Scientist: The site on this bacterial protein, an Activator of Hsp90 ATPase homologue 1/2-like C-terminal domain-containing protein, mixes aromatic and aliphatic side chains with polar and charged ones. How can a nanobody cover the greasy parts without stranding polar groups away from water?

The target sequence is: MSPVPDRIEKKVLLRAPLAKVWLAVSDARQFGTWFGVEFDGPFVAGARMKGRIVPTKVDPEVAASQEPYTGKPFDFMIDRIEPQRLFSFRWHPFAVDPNVDYSSEVPTLVTFELEEVEGGTHLTITESGFDKIPLERRAKAFTMNEGGWSAQAKLIEKYVTHGA

The starting nanobody is: QVQLVESGGGLVQAGGSLRLSCAASGAISSIDQMTWFRQAPGKEREFVAAVLLSDGTTTYLPSVKGRFTISRDNAKNTVYLQMSSLKPEDTAVYYCGGVQVSGGYVFVKKIYWGQGTQVTVSS

Structure prediction before any mutation:
């Protein structure tokens, strides 16, 4: 059997200017609008950002499905912010079991990379470090987050191409 | 694959009651919530009620709160929507949804849908 890949990669062409896409992923209010979180403040490299789930504004069916989780705490650790090129953070993938304390696990790294191209902006989303996730949940965490990032790419696209 | 089968729809007079059922089968271990949506002719599908399978938390569309109750039987992998004090405005096809989440609950990875059951409330 082939081993589980240790890296998720999603590439998407966004038909929007680089600066607009950059704010959508690097500005805490904009990120939270499509992602479904109200963060307590602006993103700061090296800081743990805290917030709470507030359903997305960009897709009614996703928003309705997030509604039962409204108010639950959310946080991630900001890694790097390199204007108009790279935004990254660390978290725990597929961390949805309220009876599990994930804080002892090695977090994965999520990276958003932007490249200006003809016709818009290439966004590459990667999540890496699944080889450090406990073996008993590694394959599921990879599969669930791979599908999750596919869904998030659609939300980002709606956000940056809709009425700005 | 997850299969969802709704039942219990029908014709009822205003003020009446119906109980909808949604039986889930297949690869259901990664479903985090069961949700009812409805769609009236010419309208968008709208959220009605949800229950989280982890802790039983329920959420309702404000216009049905106090009239509708969502509940579950985990042994049967079935959720119910008890509808009372029905109004003509509740007329719709009611869909059961199974929702998979990730990313600390913010990722909605996939929604599985049933085929729907018709509810018609006459005046």
């Amino acid at each position: 059997m082939s081993p589980v890949p240790d890296r998720i990669e999603k590439k998407v062409l966004l038909r929007a200017p680089l600066a607009k896409v950059w704010l959508a992923v690097s500005d805490a209010r904009q990120f939270g609008t499509w992602f479904g979180v109200e963060f307590d403040g602006p993103f700061v490299a090296g800081a743990r950002m805290k917030g709470r789930i507030v359903p997305t504004k960009v897709d009614p069916e996703v928003a309705a499905s997030q509604e039962p989780y409204t108010g639950k705490p959310f946080d991630f650790m900001i890694d790097r912010i390199e204007p108009q090129r790279l935004f990254s953070f660390r978290w725990h993938p597929f961390a949805v079991d309220p009876n599990v304390d994930y804080s002892s696990e090695v977090p994965t790294l999520v990276t958003f990379e932007l490249e200006e191209v003809e016709g818009g902006t290439h966004l590459t989303i990667t999540e890496s470090g699944f080889d450090k996730i406990p073996l008993e949940r590694r394959a599921k965490a990879f599969t669930m987050n791979e599908g999750g990032w596919s869904a998030q790419a659609k939300l980002i696209e709606k956000y940056v191409t809709h009425g700005a | 694959q997850v299969q969802l089968v709704e039942s219990g729809g029908g014709l009822v007079q205003a003020g009446g009651s119906l109980r909808l059922s949604c039986a889930a089968s297949g690869a259901i271990s990664s479903i985090d919530q069961m949700t009812w949506f409805r769609q009236a002719p010419g309208k968008e599908r709208e959220f009605v009620a949800a229950v989280l399978l982890s802790d039983g938390t329920t959420t309702y569309l404000p216009s049905v709160k106090g009239r509708f109750t969502i509940s579950r039987d985990n042994a049967k992998n079935t959720v119910y929507l008890q509808m009372s004090s029905l109004k003509p405005e509740d007329t719709a096809v009611y869909y059961c949804g199974g929702v998979q989440v990730s990313g600390g609950y913010v990722f909605v990875k996939k929604i599985y849908w049933g085929q729907g059951t018709q509810v018609t409330v006459s005046s």

Colleague: We can compare each mutant with the parent sequence, meaning the best design so far. All structures and outcomes here are computed, and none comes from a measurement. Numbering runs sequentially along each chain, without an antibody scheme.

Scientist: In the binder's CDR2, L52 lies against target P68 and Y69. What does L52Q do?

Colleague: It ranks lower. Glutamine keeps contact with target Y69 and hydrogen-bonds to it, but leaves P68. The polar bond probably fails to repay the lost nonpolar packing.

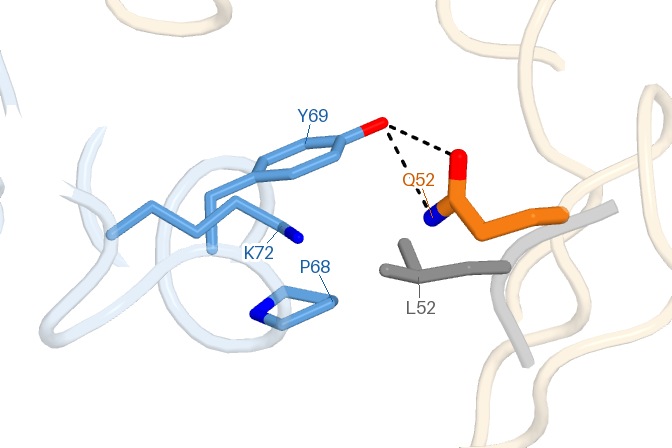
L52Q, with the old side chain in gray, the new one in orange, and target P68, Y69 and K72 in blue. Here and below, any dashes link polar atoms that lie close in one sampled model; some don't hold up in repeat predictions, and the text doesn't count them.

Scientist: S30 in CDR1 only grazes target K140. What about S30Y?

Colleague: That is predicted to be harmless, but no improvement, so the parent sequence stays. The ring rests on target K140 and M144, and binder D55 gains a salt bridge to target K72. These added contacts bring no evident benefit.

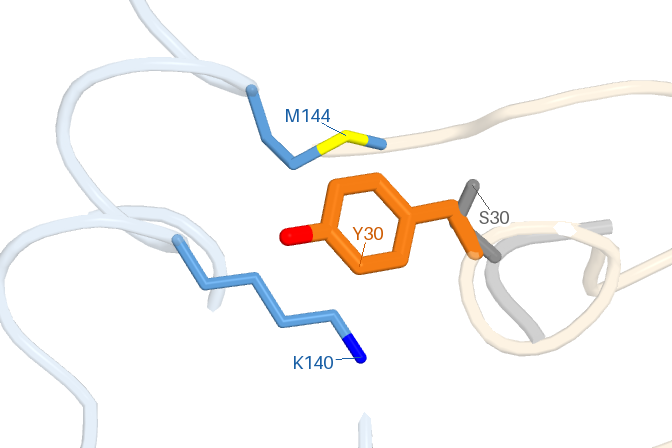
S30Y beside target K140 and M144.

Scientist: In CDR3, S102 touches target M144 and hydrogen-bonds to N145. How does S102N fare?

Colleague: Computed binding goes down sharply. The mutant cannot be placed reliably on the target, so its contacts are unknown. The amide may need more room than serine leaves.

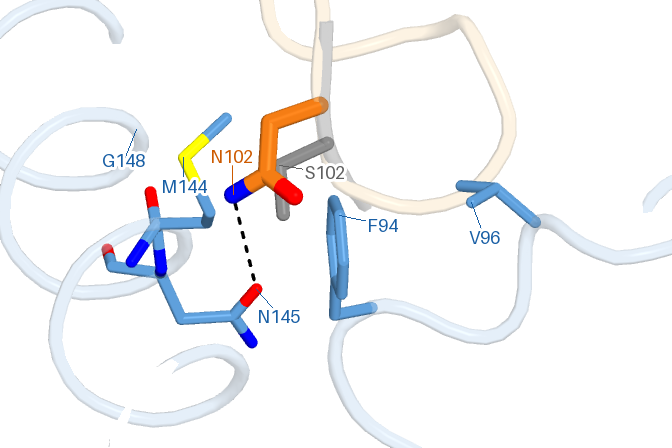
S102N with target F94, M144 and N145.

Scientist: Its neighbor V101 sits against target Y69. And V101Y?

Colleague: It ranks far lower, and no trustworthy bound arrangement emerges. My inference is that a large ring cannot fit where the compact valine meets the target.

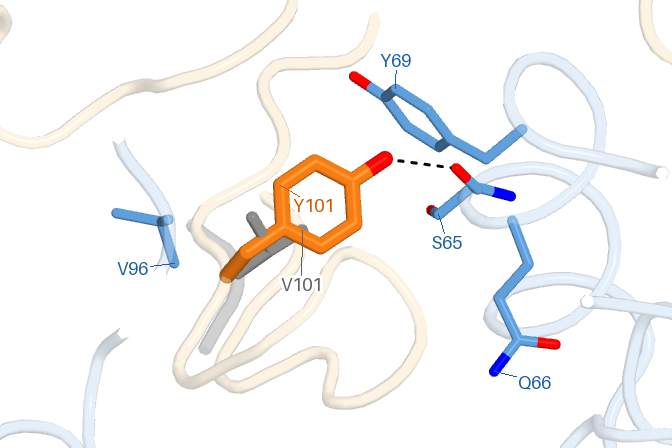
V101Y near target S65, Q66 and Y69.

Scientist: Back at S102, with its contacts to target M144 and N145, what happens with S102R?

Colleague: The replacement is predicted to be very harmful. The complex is again too uncertain to read, but a long, charged side chain plausibly crowds this spot.

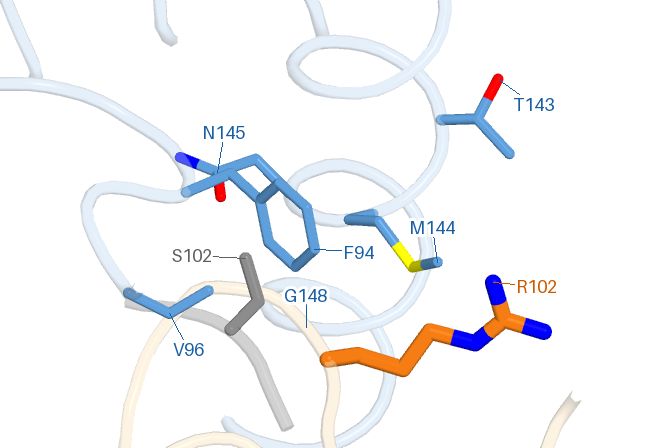
S102R with target F94, T143, M144 and N145.

Scientist: Q100 in CDR3 makes only marginal contact with target M144. What does Q100E give?

Colleague: Computed binding goes up, and Q100E enters the parent sequence. Glutamate settles against target M144. In CDR1, S30 also reaches that methionine, while S29 and D32 hydrogen-bond to target K140 and Y69, respectively. The glutamate shows no salt bridge, so the benefit may come from how the loops sit.

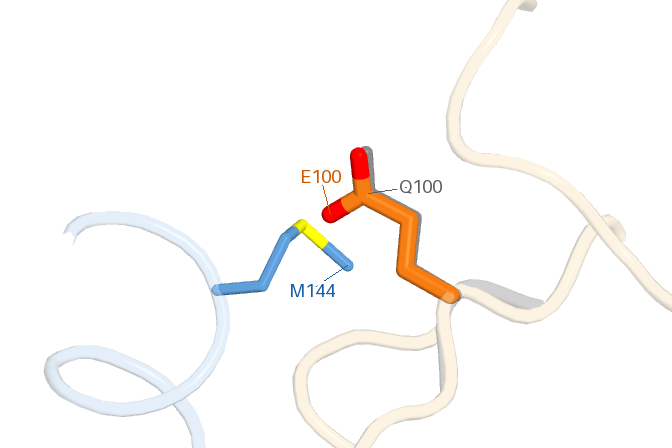
Q100E next to target M144.

Scientist: A50 in CDR2 just brushes target P68. How about A50Y?

Colleague: This mutant ranks lower. Tyrosine packs against target P68, but binder T59 loses its own contact with that proline. The ring may simply displace a neighbor.

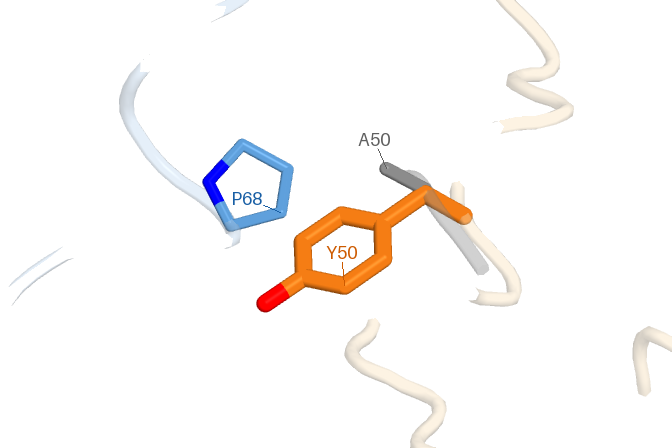
A50Y beside target P68.

Scientist: Take D32N/F107M. D32 hydrogen-bonds to target Y69, and F107 in CDR3 nestles among target F35, W91, G148, W149 and Q152.

Colleague: The pair ranks higher, and both replacements are carried forward. Methionine touches the same target residues as phenylalanine, while N32 gives up the hydrogen bond. Binder S29 and D55 also lose their links to target K140 and K72. A flexible nonpolar chain might fit the aromatic pocket better, or removing the CDR1 charge might help, but the effects cannot be separated.

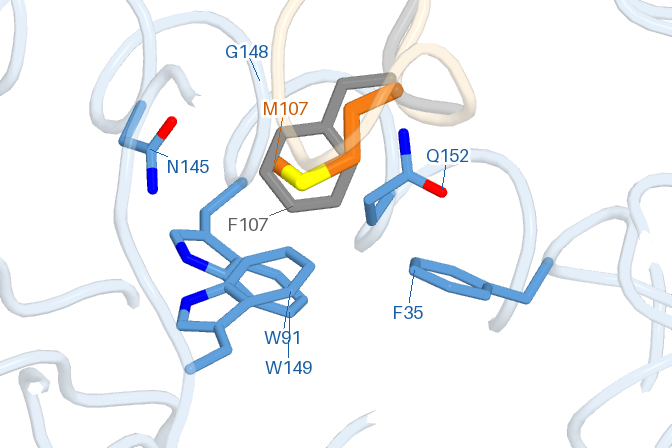
F107M among target F35, W91, W149 and Q152.

Scientist: S102 still contacts target M144 and hydrogen-bonds to N145. What is the result of S102A?

Colleague: Computed binding holds about level, and serine stays. Alanine touches both residues, and the backbone of binder G103 picks up a hydrogen bond to target N145. The hydroxyl appears dispensable, suggesting that small size matters more.

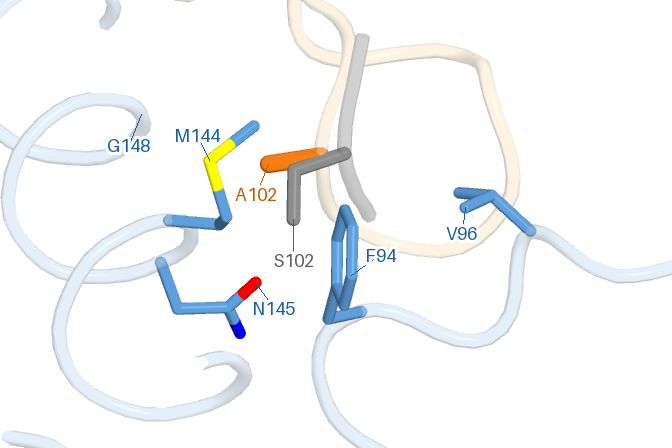
S102A with target M144, N145 and G148.

Scientist: S29 in CDR1 now scarcely reaches target K140. Does S29A matter?

Colleague: It ranks about the same and is not kept. Alanine is just as loosely associated with that lysine, so this position probably contributes little.

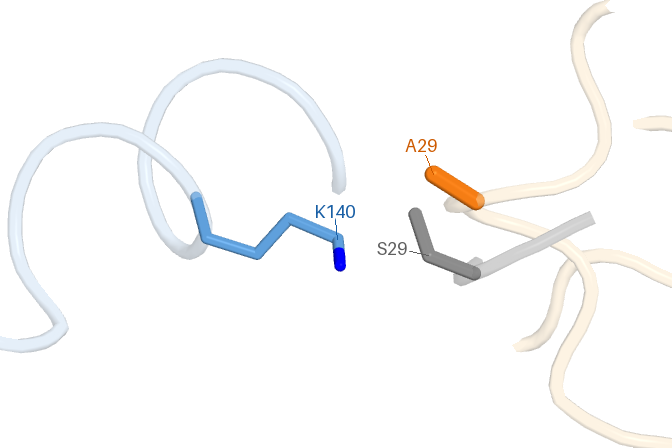
S29A near target K140.

Scientist: Consider G103N/I111H, both in CDR3. G103 has glancing contacts with target F74, W91, F94, V96 and N145, and I111 rests on target E61.

Colleague: Together they are predicted to be harmful. N103 hydrogen-bonds to target N145 and the backbone of H92 and F94, and H111 to target S65. However, binder M107 loses target F35, and binder W113 loses target E61. The new bonds may come at the expense of packing, though neither replacement can be blamed alone.

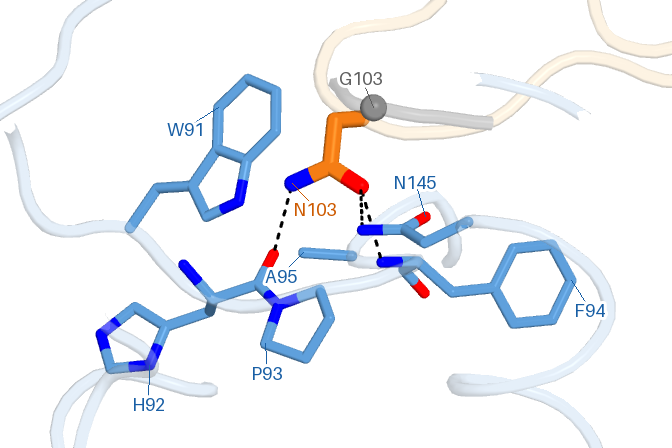
G103N with target W91, H92, P93, F94 and N145.

Scientist: What about L52W/I111R? The leucine touches target P68 and Y69, and the isoleucine target E61.

Colleague: Computed binding goes down. Tryptophan lies against target Y69 and V96, while arginine forms a salt bridge with target E61 and a hydrogen bond with S65. As with L52Q, position 52 leaves the target's proline, which could matter, but the arginine could equally be responsible.

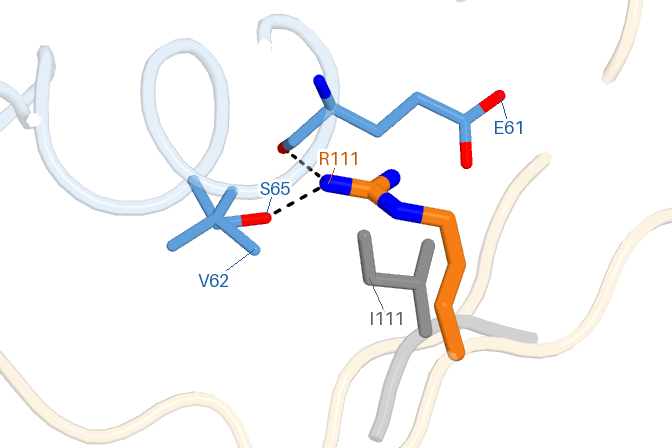
I111R beside target E61, V62 and S65.

Scientist: How does S102Q do, given serine's packing on target M144 and its bond to N145?

Colleague: Far lower is where it ranks. Glutamine keeps both interactions, touches target F94 and bonds to the backbone of M144, although binder W113 comes away from target E61. These contacts hardly explain so large a drop. Still, asparagine, arginine and glutamine all fare badly here while alanine is tolerated, which points to a size limit.

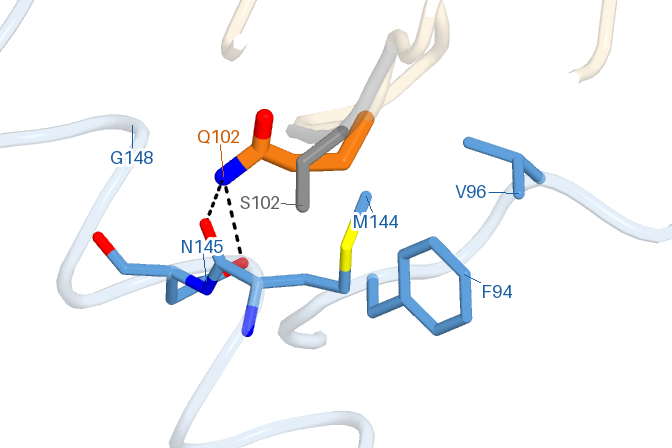
S102Q with target F94, M144 and N145.

Scientist: G104 in CDR3 skims target I53, F74, A95 and V96. What follows from G104N?

Colleague: It is predicted to be helpful and joins the parent sequence. Asparagine leans on target F74. Elsewhere, binder F37, E44 and M107 gain contacts with target S65, P60 and N145, respectively. The side chain may fill spare space or restrain a flexible loop.

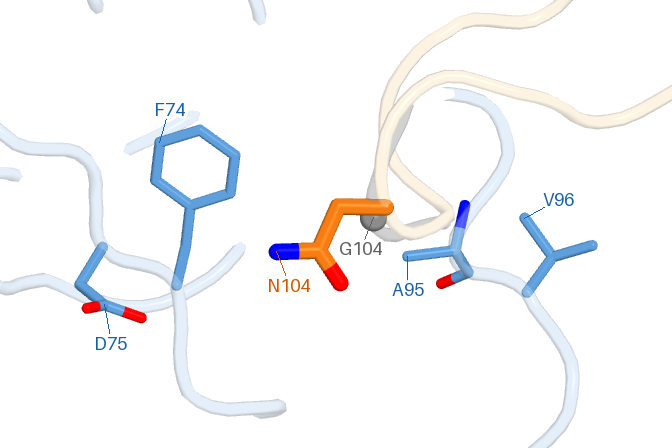
G104N near target F74, A95 and V96.

Scientist: Next door, Y105 lies along target Y69, K72 and V96 and hydrogen-bonds to the V96 backbone. And Y105W?

Colleague: The ranking hardly moves, so tyrosine remains. Tryptophan preserves the packing, extends to target D97 and P98, and bonds to the backbone of target A95 instead. Either aromatic ring with a hydrogen-bond donor seems to serve.

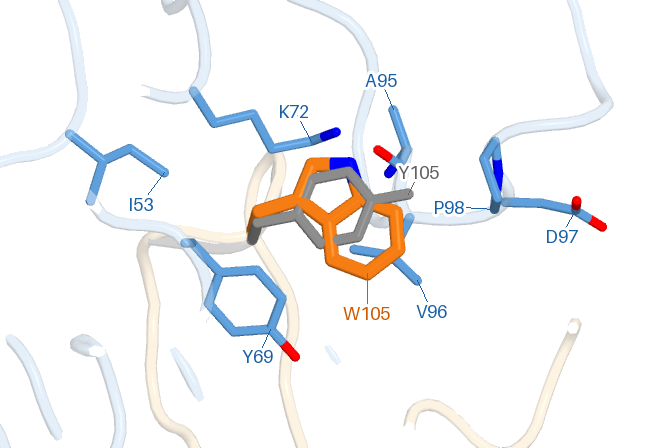
Y105W among target Y69, K72, A95, V96 and P98.

Scientist: Now Q33L/T59Y. Q33 in CDR1 hydrogen-bonds to target Y69 and the S65 backbone, while T59 in CDR2 touches target P68.

Colleague: This pair ranks lower. Both new side chains meet target P68, and tyrosine bonds to its backbone. But leucine cannot make glutamine's hydrogen bonds, and framework residues F37, E44 and F47 of the binder lose contacts. Those losses are a plausible cause, though each replacement's share is unknown.

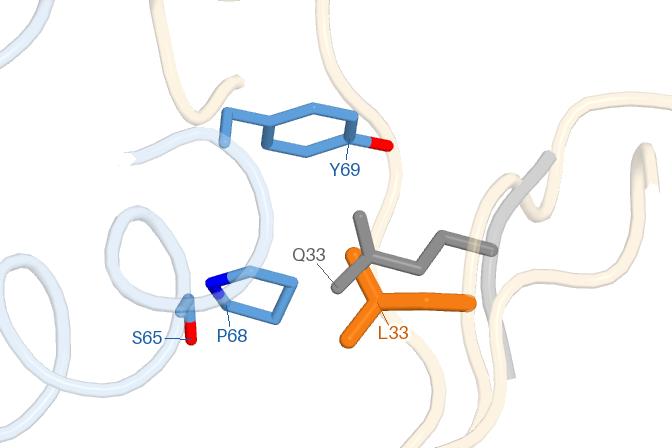
Q33L with target S65, P68 and Y69.

Scientist: In the current parent sequence, S30 hydrogen-bonds to target K140 and touches M144. What does S30N change?

Colleague: Very little: it is predicted to be harmless and is not adopted. Asparagine makes the same interactions. Given the earlier tyrosine result, this position seems permissive.

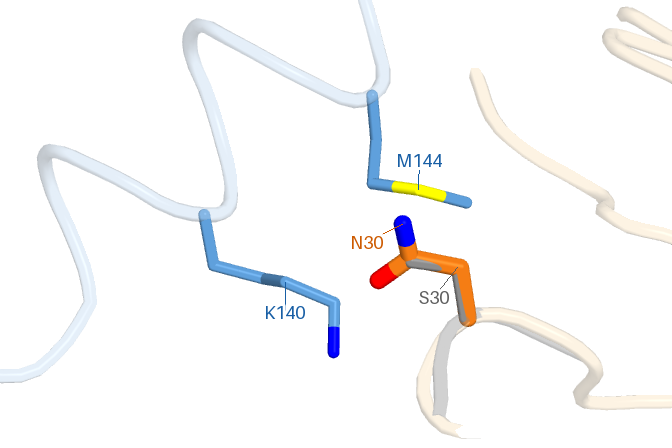
S30N beside target K140 and M144.

Scientist: V106 in CDR3 fits against target F35, G36, I53 and F74, and its backbone bonds to target Q66. What about V106L?

Colleague: Computed binding goes down. Leucine retains those contacts and adds target V37, but binder Q33 loses its hold on target Y69, and binder F37 leaves target S65. The longer side chain may nudge the surrounding interface out of place.

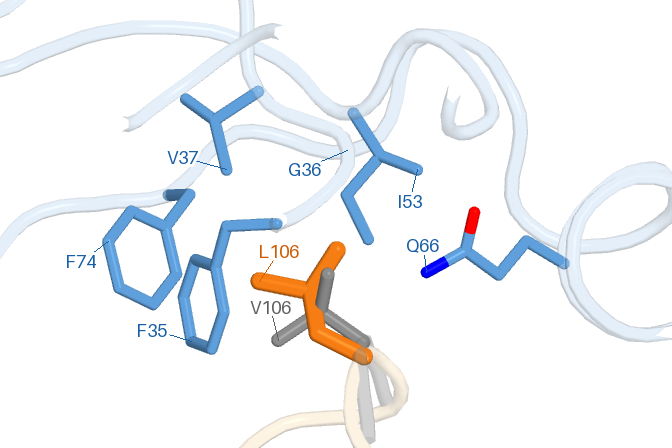
V106L among target F35, V37, I53 and F74.

Scientist: Which design comes out best overall?

Colleague: The one carrying D32N/Q100E/G104N/F107M. It ranks far higher than the starting nanobody, and its interface is predicted with confidence.

Its sequence is: QVQLVESGGGLVQAGGSLRLSCAASGAISSINQMTWFRQAPGKEREFVAAVLLSDGTTTYLPSVKGRFTISRDNAKNTVYLQMSSLKPEDTAVYYCGGVEVSGNYVMVKKIYWGQGTQVTVSS

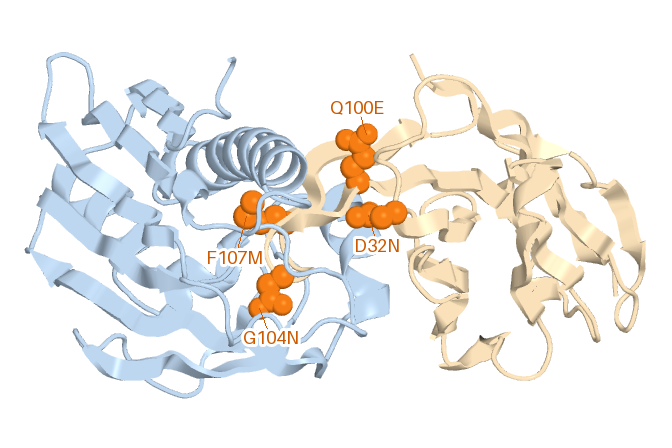
The whole final complex, with the target in pale blue, the binder in pale orange, and side chains that differ from the start as orange spheres.

Scientist: So what does this target want from a binder?

Colleague: The predictions favor a closely fitted CDR3. Binder V106 and M107 supply nonpolar side chains to the patch formed by target F35, I53, F74, W91 and W149, with valine preferred over leucine at 106. Position 105 accepts tyrosine or tryptophan against target Y69, K72 and V96. Compact valine suits 101, and serine or alanine suits 102, beside target M144 and N145. Glutamate at 100 and asparagine at 104 are each favored, whereas M107 is supported only together with N32.

Around that loop, the favored design keeps Q33 hydrogen-bonded to target S65 and Y69, a small residue at 50 and leucine at 52. Its framework lies along the target helix from P60 to P68, with binder R45 forming a salt bridge to target E61. Binder positions 29 and 30 allow some variation.

Above all, the predictions argue against larger side chains at 102 and a bulky ring at 101. They also discourage adding contacts for their own sake, since several mutants gain hydrogen bonds or packing, disturb existing interactions and rank lower.